# Tuning a minibinder against ATP synthase subunit delta

The starting design is a 67-residue minibinder that lays an N-terminal loop and two helices against a largely helical surface of its target, ATP synthase subunit delta from Flavobacteriales. All structures and changes in binding here are predicted, not measured.

Target sequence: MIVTALNRRYAKSLLDLSIEQNKLEESMKDMDYVMKVIASSRDLRVLLKSPIVNADKKEAILVNLFQGQISDLTFKFINIILSKGRESQLEGIAHGFLNLYRKNKGIEEAVVTSAVELSEAQRNDIREKLKGITGNSIEITEMIDPSIIGGVKIRVGDKQYNGSIAYQLDQLKRQFESNQYIADF

Starting binder: QSPLDPFLLSPEEDREAVREFREYARRRAGGDERLERRYMAALAIILESREELARLARRERRRRRRQ

Modelled complex:
């Protein structure tokens, strides 16, 4: 999902307010729920993006889907978005919030692409080693690409490595150790 | 092309969209009948809006053919 500057601005507003009110975890769960509901229904996405659907109808739909199911803070935020005519951006705003949430919590995403599904032992090994290397919690996103021969791809942030799991983790460890020396500035 | 075109669905597309929403709603409600009814109320509004705009799209196409 592409997150625009507008999406990030709205998401940042909710993030900051959620931190101030000690509701960050609640808002994270709410935005995840909102994003998933919208992603699950083509009709809902079309309707929210349409400039010709009556705003009262959009409001009634959002009330039925979310009021009482998310916090008052998050629901009021959605109503502000609707009042500004920005409801077409709601899915992107929710995604932007989740991105900002992860940055705030020091959560690193590791995208692991392999020819076949990883075993549970392999997933745990990757998670633990990346946690040791980065100093951050790790969320693994698995992708299957049958065209990969003899290994995996591991992407952490904007860095990508190919080869055996052991080799790629070793390469990542070396890069983070080098950055530690630079970061002493 | 027309902002009304996204509301024109074939009978097969219509049935698929409705089925997908109902299945999702049941899963998310997890046996909570009140919540499921709220999802179905949202679906009813969505379908009403789509049918209304589909009728306008059909009228728009007829007018274009006469021009």
């Amino acid at each position: 999902m592409i997150v625009t500057a507008l999406n990030r601005r709205y998401a940042k507003s909710l993030l900051d307010l959620s931190i101030e009110q000690n509701k960050l975890e609640e808002s994270m769960k709410d935005m995840d729920y909102v994003m998933k509901v919208i992603a699950s229904s083509r009709d809902l996405r079309v309707l929210l993006k349409s400039p010709i659907v009556n705003a009262d109808k959009k409001e009634a739909i959002l009330v039925n889907l979310f009021q009482g199911q998310i916090s008052d803070l998050t629901f009021k935020f959605i109503n502000i978005i609707l009042s500004k005519g920005r409801e077409s951006q709601l899915e992107g705003i929710a995604h932007g919030f989740l991105n900002l949430y992860r940055k705030n919590k020091g959560i690193e995403e590791a995208v692991v692409t392999s020819a076949v599904e990883l075993s549970e032992a392999q997933r745990n090994d990757i998670r633990e080693k990346l946690k040791g290397i980065t100093g951050n919690s790790i969320e693994i996103t698995e992708m299957i690409d049958p065209s990969i021969i003899g290994g995996v791809k591991i992407r952490v942030g904007d860095k990508q490595y190919n080869g055996s799991i052991a080799y790629q983790l070793d390469q990542l460890k070396r890069q983070f150790e080098s950055n530690q020396y630079i970061a002493d500035f | 092309q027309s902002p009304l075109d996204p509301f024109l669905l074939s009978p097969e597309e219509d049935r698929e969209a409705v089925r997908e929403f109902r299945e999702y709603a049941r899963r998310r409600a997890g046996g909570d009948e009140r919540l499921e009814r709220r999802y179905m109320a949202a679906l009813a509004i969505i379908l009403e809006s789509r049918e209304e705009l589909a009728r306008l799209a059909r009228r728009e196409r007829r007018r274009r053919r006469r021009q």

The binder's loop reaches the target's R42, V46 and S50–V53. Helix 1 rests against target Y33, V37, S40 and S41. Helix 2 covers the target's hydrophobic L47, I61 and L65, while binder R50 and E52 form salt bridges with target D43 and K57. Each round makes one mutation in the baseline, the best design so far.

## Round 1: F7Y

Q: For someone ordering variants, does the loop mutation F7Y bind better or worse than the baseline?

A: Better; predicted binding improves. Phenylalanine lies against target V46, S50 and V53, whereas tyrosine meets K49, S50 and P51, perhaps because its hydroxyl suits a more polar spot. Binder P6 loses its backbone hydrogen bond to target R42, but binder L9 gains contact with R42 and D43. Binder D14 also nears the like-charged D43. F7Y joins the baseline.

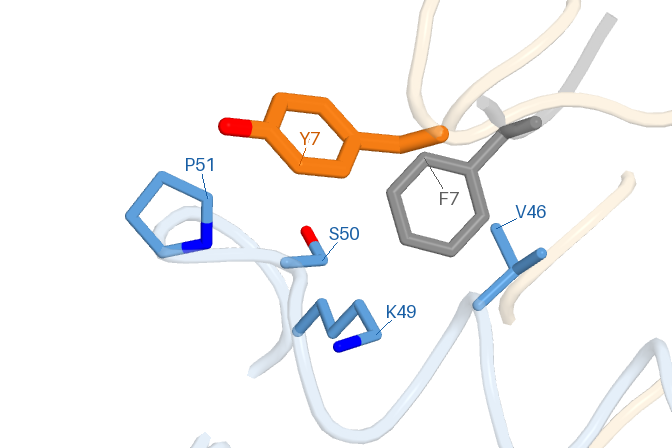
F7Y, with the old binder overlaid on the new pose, shows the old side chain in gray, the new in orange, and target V46, K49, S50 and P51 in blue. In every panel, a dashed line is a polar contact in that particular model; the text goes by what most predictions agree on, which may be fewer bonds.

## Round 2: L53H

Q: Does L53H, in helix 2, help or hurt?

A: It hurts predicted binding badly. Leucine touches target I52 and V53, and with histidine the binder cannot be placed reliably. A rigid ring may fit poorly beside these branched side chains.

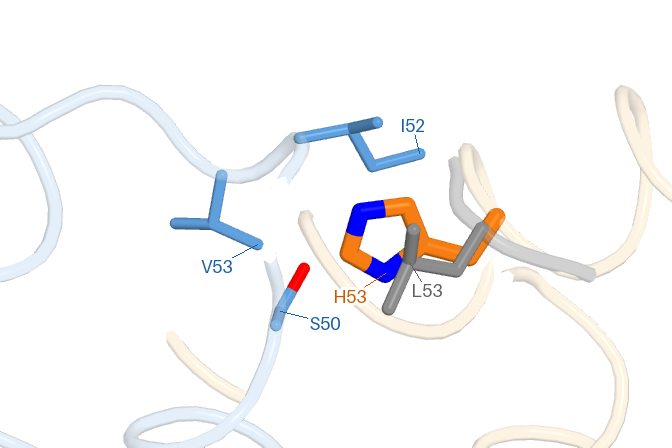
L53H is shown with target S50, I52 and V53.

## Round 3: R28L

Q: Would you keep or drop R28L, in helix 1?

A: Drop it; modelled binding suffers greatly. Arginine lies against target Y33, and leucine leaves the binder's placement uncertain. The aromatic ring plausibly favors a long, cationic partner.

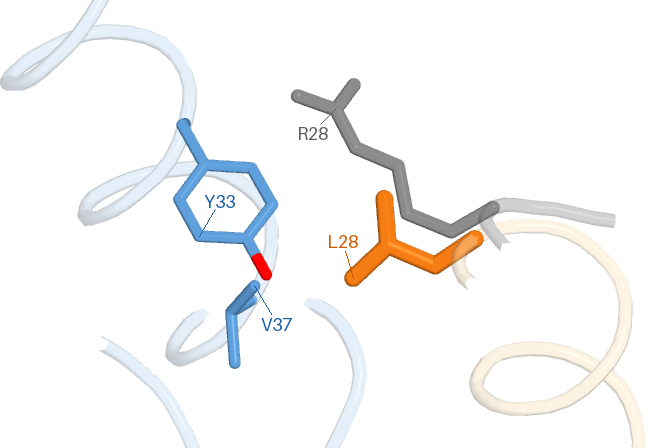
R28L is shown with target Y33 and V37.

## Round 4: L9H

Q: Does the loop mutation L9H do anything to binding?

A: Yes, it sharply weakens predicted binding. Leucine rests against target R42 and D43, while histidine finds no lasting partner. Binder Y7 also leaves target K49 and P51 for V46, suggesting that leucine helps seat the loop.

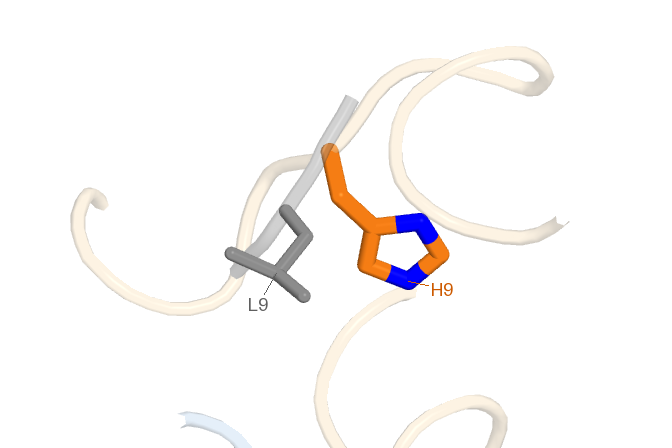
L9H is shown with the old binder overlaid on the new pose and no target residue near enough to draw.

## Round 5: A17R

Q: Is there any binding benefit from A17R, in helix 1?

A: None; it is a predicted liability. Alanine only grazes target R42 and D43. Arginine forms a salt bridge with D43 but brings positive charge beside R42, and binder Y7 slips toward target V46. Repulsion and bulk probably outweigh the new bridge.

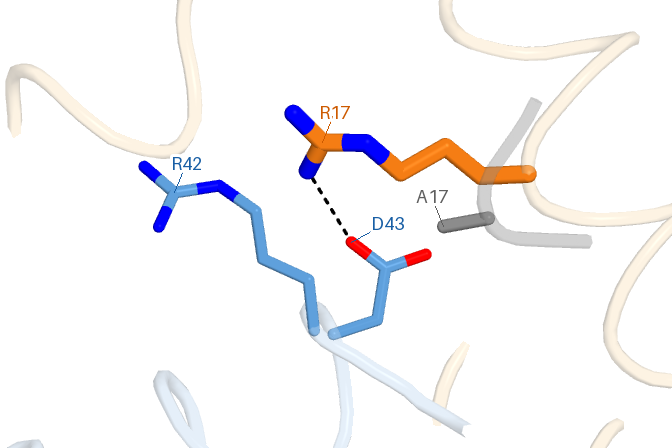
A17R is shown with target R42 and D43.

## Round 6: E52D

Q: Could you tell me whether E52D, in helix 2, is likely to hurt the interaction?

A: Yes, it is predicted to hurt considerably. Glutamate only brushes target K57 in this baseline, and aspartate forms a salt bridge with it, yet binder Y7 loses target K49 and P51. The local contact does not explain the drop; aspartate's lower helix propensity might contribute.

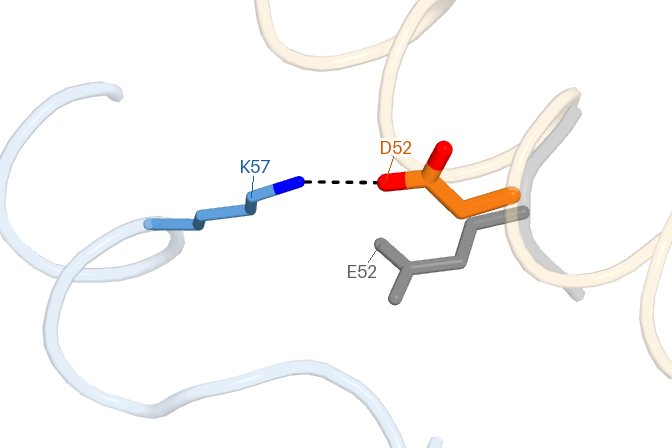
E52D is shown with target K57.

## Round 7: E13K

Q: Should we expect better or worse binding from E13K, in helix 1?

A: Far worse; computed binding drops. Glutamate sits at the edge of target R42, whereas lysine holds no contact, and binder Y7 again shifts toward target V46. Losing a negative charge near R42 may be the cost.

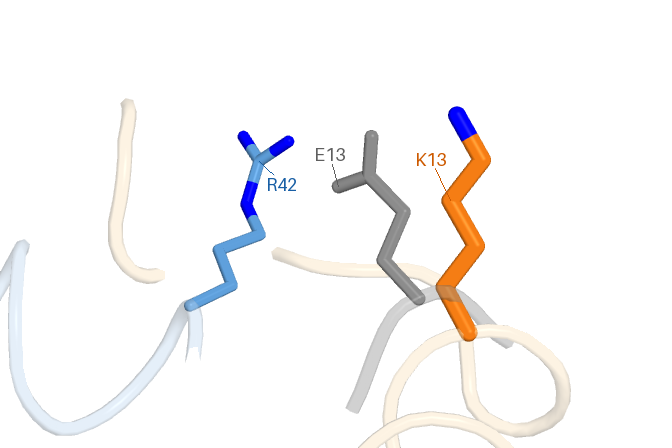
E13K is shown with target R42.

## Round 8: S49M

Q: Does S49M, in helix 2, help or hurt?

A: It hurts predicted binding. Serine touches target V53, and methionine also reaches L47 and K57. The added contact brings no reward, possibly because the longer chain crowds the interface.

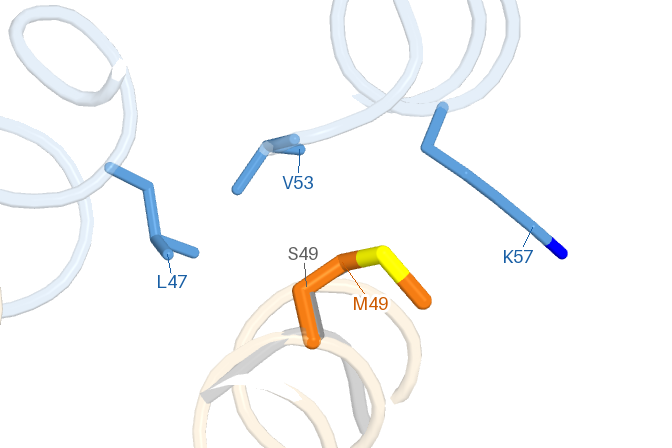
S49M is shown with target L47, V53 and K57.

## Round 9: E13V

Q: Would you keep or drop E13V, in helix 1?

A: Drop it; modelled binding suffers heavily. Valine loses glutamate's faint contact with target R42, and binder Y7 moves toward target V46. Since both neutral and positive replacements fare badly, the acid itself seems to matter.

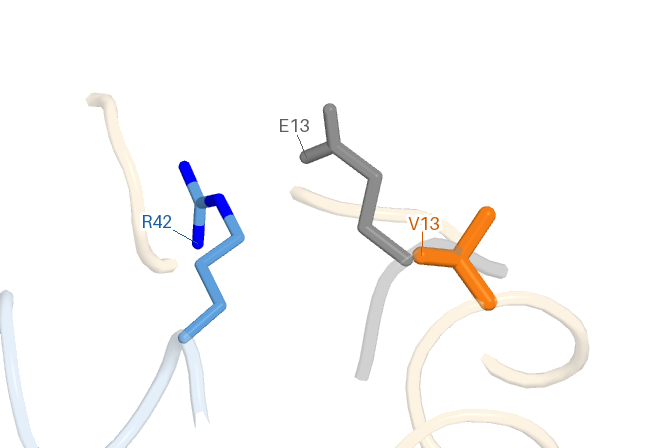
E13V is shown with target R42.

## Round 10: I45Y

Q: Does I45Y, in helix 2, affect binding at all?

A: Yes, it severely weakens predicted binding. Isoleucine nestles among target K57, A60 and I61, while tyrosine yields no dependable complex. The ring is probably too large for that space.

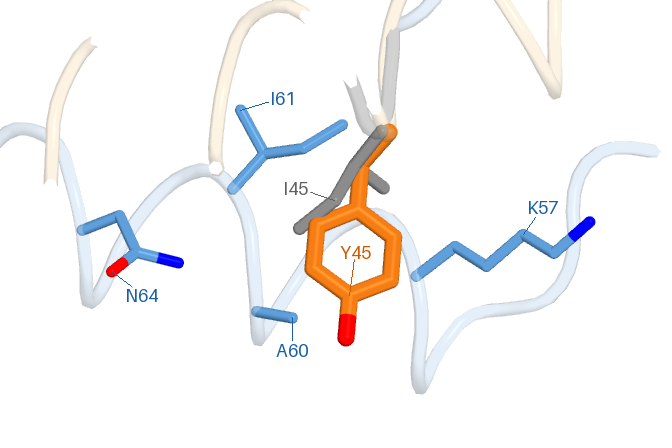
I45Y is shown with target K57, A60, I61 and N64.

## Round 11: R50T

Q: Is there any benefit from R50T, in helix 2?

A: None; it is a large predicted liability. Arginine forms a salt bridge with target D43, and with threonine the binding arrangement becomes uncertain. The lost bridge may matter in this baseline, as may placing a short, β-branched residue at this point in the helix.

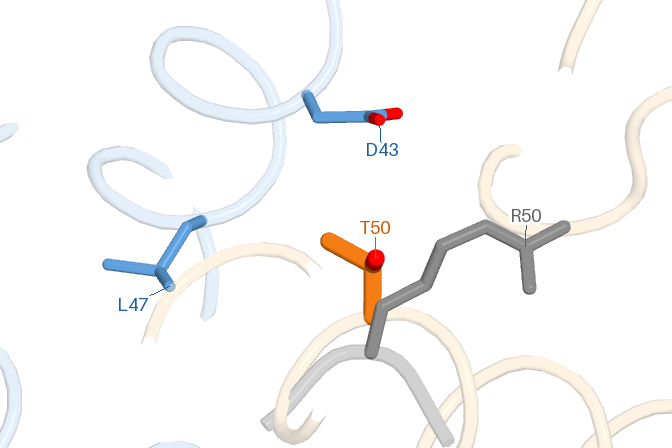
R50T is shown with target D43 and L47.

## Round 12: L53T

Q: Could you say whether L53T, in helix 2, is likely to hurt?

A: No, it is predicted to help. Threonine keeps leucine's contact with target I52 but gives up V53. Binder E20 gains a salt bridge with target R42, while binder R50 loses its bridge with D43. A compact side chain may let the binder settle in a way that leucine and histidine do not. L53T is carried forward.

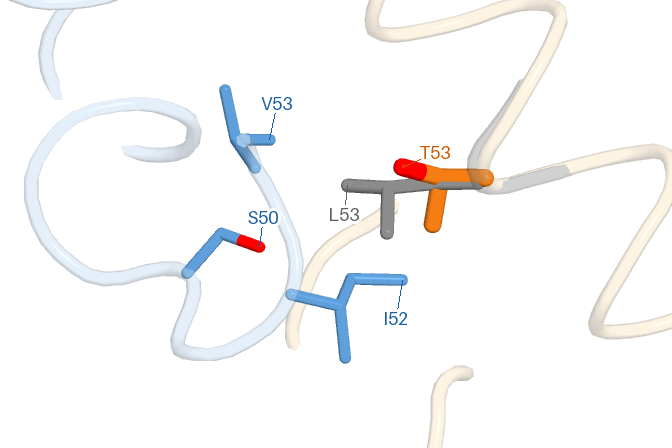
L53T is shown with target S50, I52 and V53.

## Round 13: I46V

Q: Would an order of I46V, in helix 2, give a better or worse binder?

A: Worse; predicted binding drops. Isoleucine touches target D43, L44, L47 and I61, and valine no longer reaches L44. The missing carbon likely leaves this hydrophobic patch underfilled.

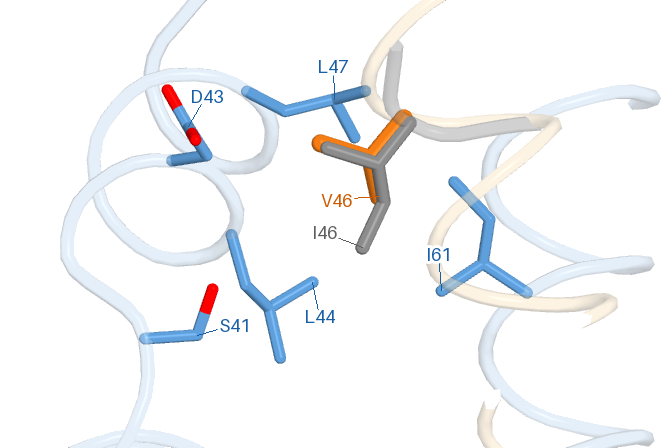
I46V is shown with target S41, D43, L44, L47 and I61.

## Round 14: A17S

Q: Does A17S, in helix 1, help or hurt?

A: It helps predicted binding. Alanine simply rests against target R42, whereas serine hydrogen-bonds to the backbone of R42 and D43 and to the D43 side chain. Binder L9, E16 and F21 gain contact with target V46, R42 and L65, respectively. A small hydroxyl seems to satisfy this polar site without arginine's bulk or charge. A17S enters the baseline.

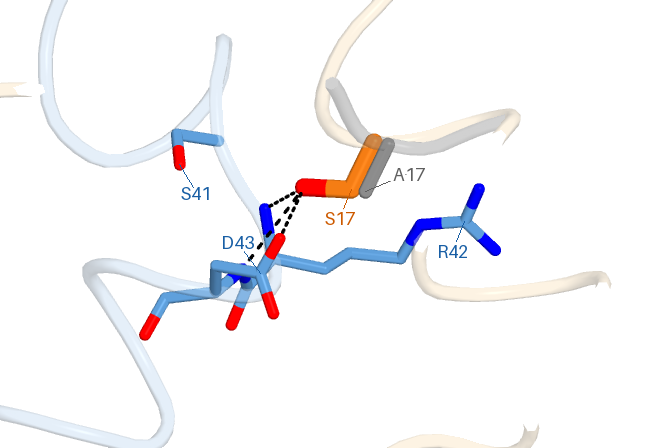
A17S is shown with target S41, R42 and D43.

## Round 15: R50Q

Q: Would you keep or drop R50Q, in helix 2?

A: Either way; predicted binding is about the same, so the baseline retains arginine. Both residues only skim target D43, though binder L9 loses target V46. With the salt bridge already gone, the charge appears dispensable, and glutamine suits a helix better than threonine does.

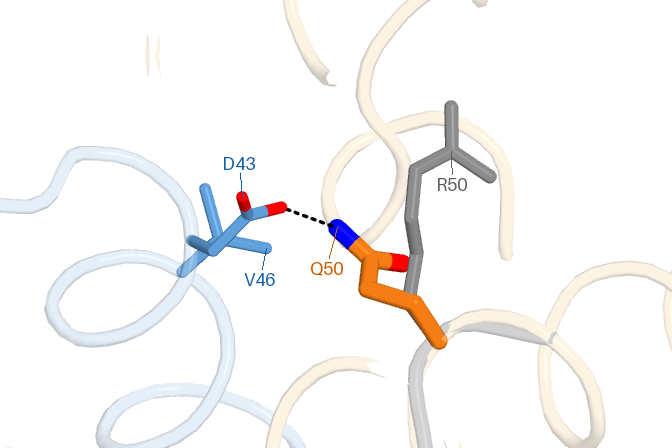
R50Q is shown with target D43 and V46.

## Round 16: E16Q

Q: Does E16Q, in helix 1, change binding at all?

A: Not really; it is neutral in the prediction and is not adopted. Glutamate forms a salt bridge with target R42, glutamine does not engage, and binder E20's bridge to R42 disappears too. These bridges may be worth little, perhaps because water competes for them.

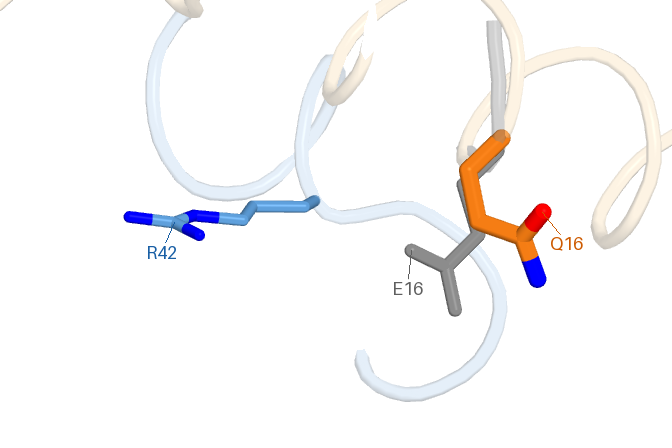
E16Q is shown with target R42.

## Round 17: Y7F

Q: Is there any benefit from the loop reversion Y7F?

A: None; it carries a heavy predicted cost. The ring keeps target S50 but trades K49 and P51 for V46. Binder L9 loses target D43 and V46, and binder E16 eases away from R42. As in round 1, the hydroxyl appears to favor a better loop arrangement.

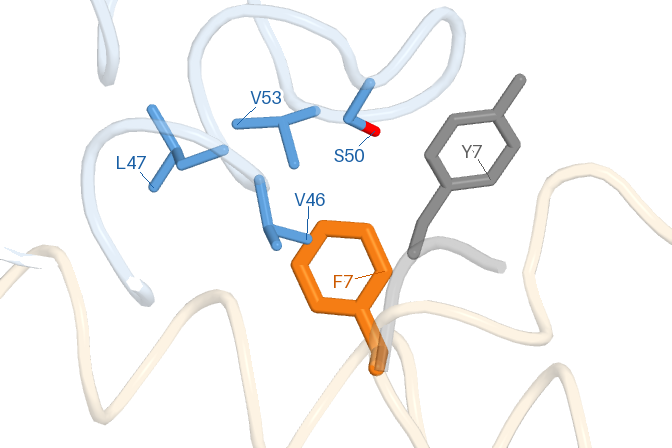
Y7F is shown with the old binder overlaid on the new pose, beside target V46, L47, S50 and V53.

## Round 18: L4P

Q: Could you tell me whether the loop mutation L4P is likely to hurt?

A: Yes, it is expected to hurt a great deal. Leucine leans on target I52, while proline makes no persistent contact, and binder E16 and E20 lose their bridges to target R42. Proline probably removes a hydrophobic anchor and constrains the loop.

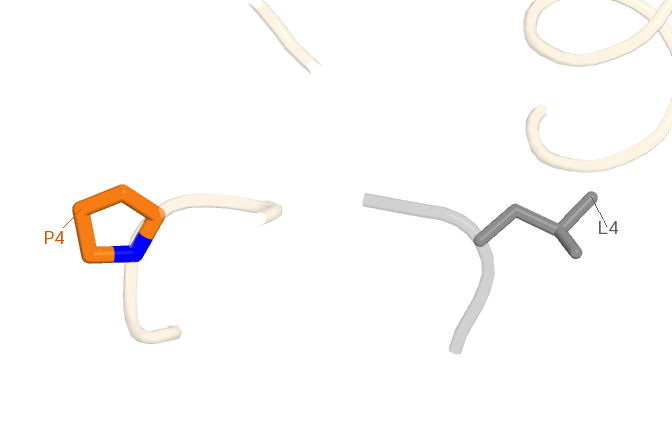
L4P is shown with the old binder overlaid on the new pose and no target residue within drawing range.

## What this target wants

The best design combines F7Y, L53T and A17S. Its predicted binding is far better than the start's, and its interface is modelled with confidence.

Final binder: QSPLDPYLLSPEEDRESVREFREYARRRAGGDERLERRYMAALAIILESREETARLARRERRRRRRQ

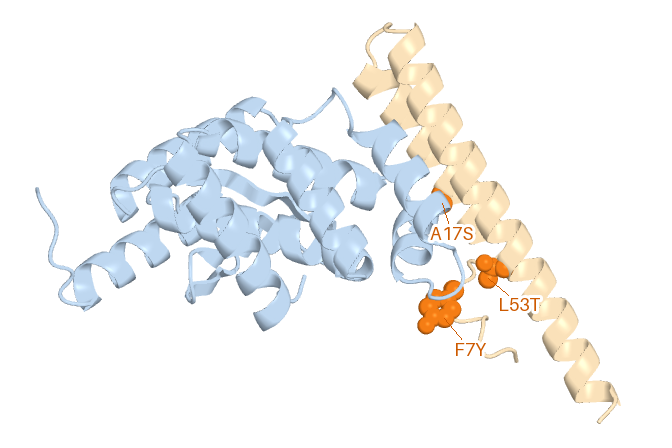
The whole final complex shows the target in pale blue, the binder in pale orange and the changed side chains as orange spheres.

In the binder's loop, the predictions favor L4 against target I52, Y7 against K49–P51, and L9 against R42, D43 and V46. In helix 1, they favor an acid at 13, a small hydroxyl at 17 beside target R42 and D43, and arginine at 28 against target Y33. In helix 2, they favor isoleucines at 45 and 46 around target I61, small residues at 49 and 53, and glutamate over aspartate at 52. Binder F21, Y24, L35, R38, Y39 and A42 also line the interface but are untested.

Binder positions 16 and 50 each tolerate glutamine in the final design. The predictions argue against positive charge at 13 or 17, threonine at 50, added bulk at 45, 49 or 53, a shorter chain at 46, and loss of the loop leucines. Close fit appears to matter more to this target than extra salt bridges.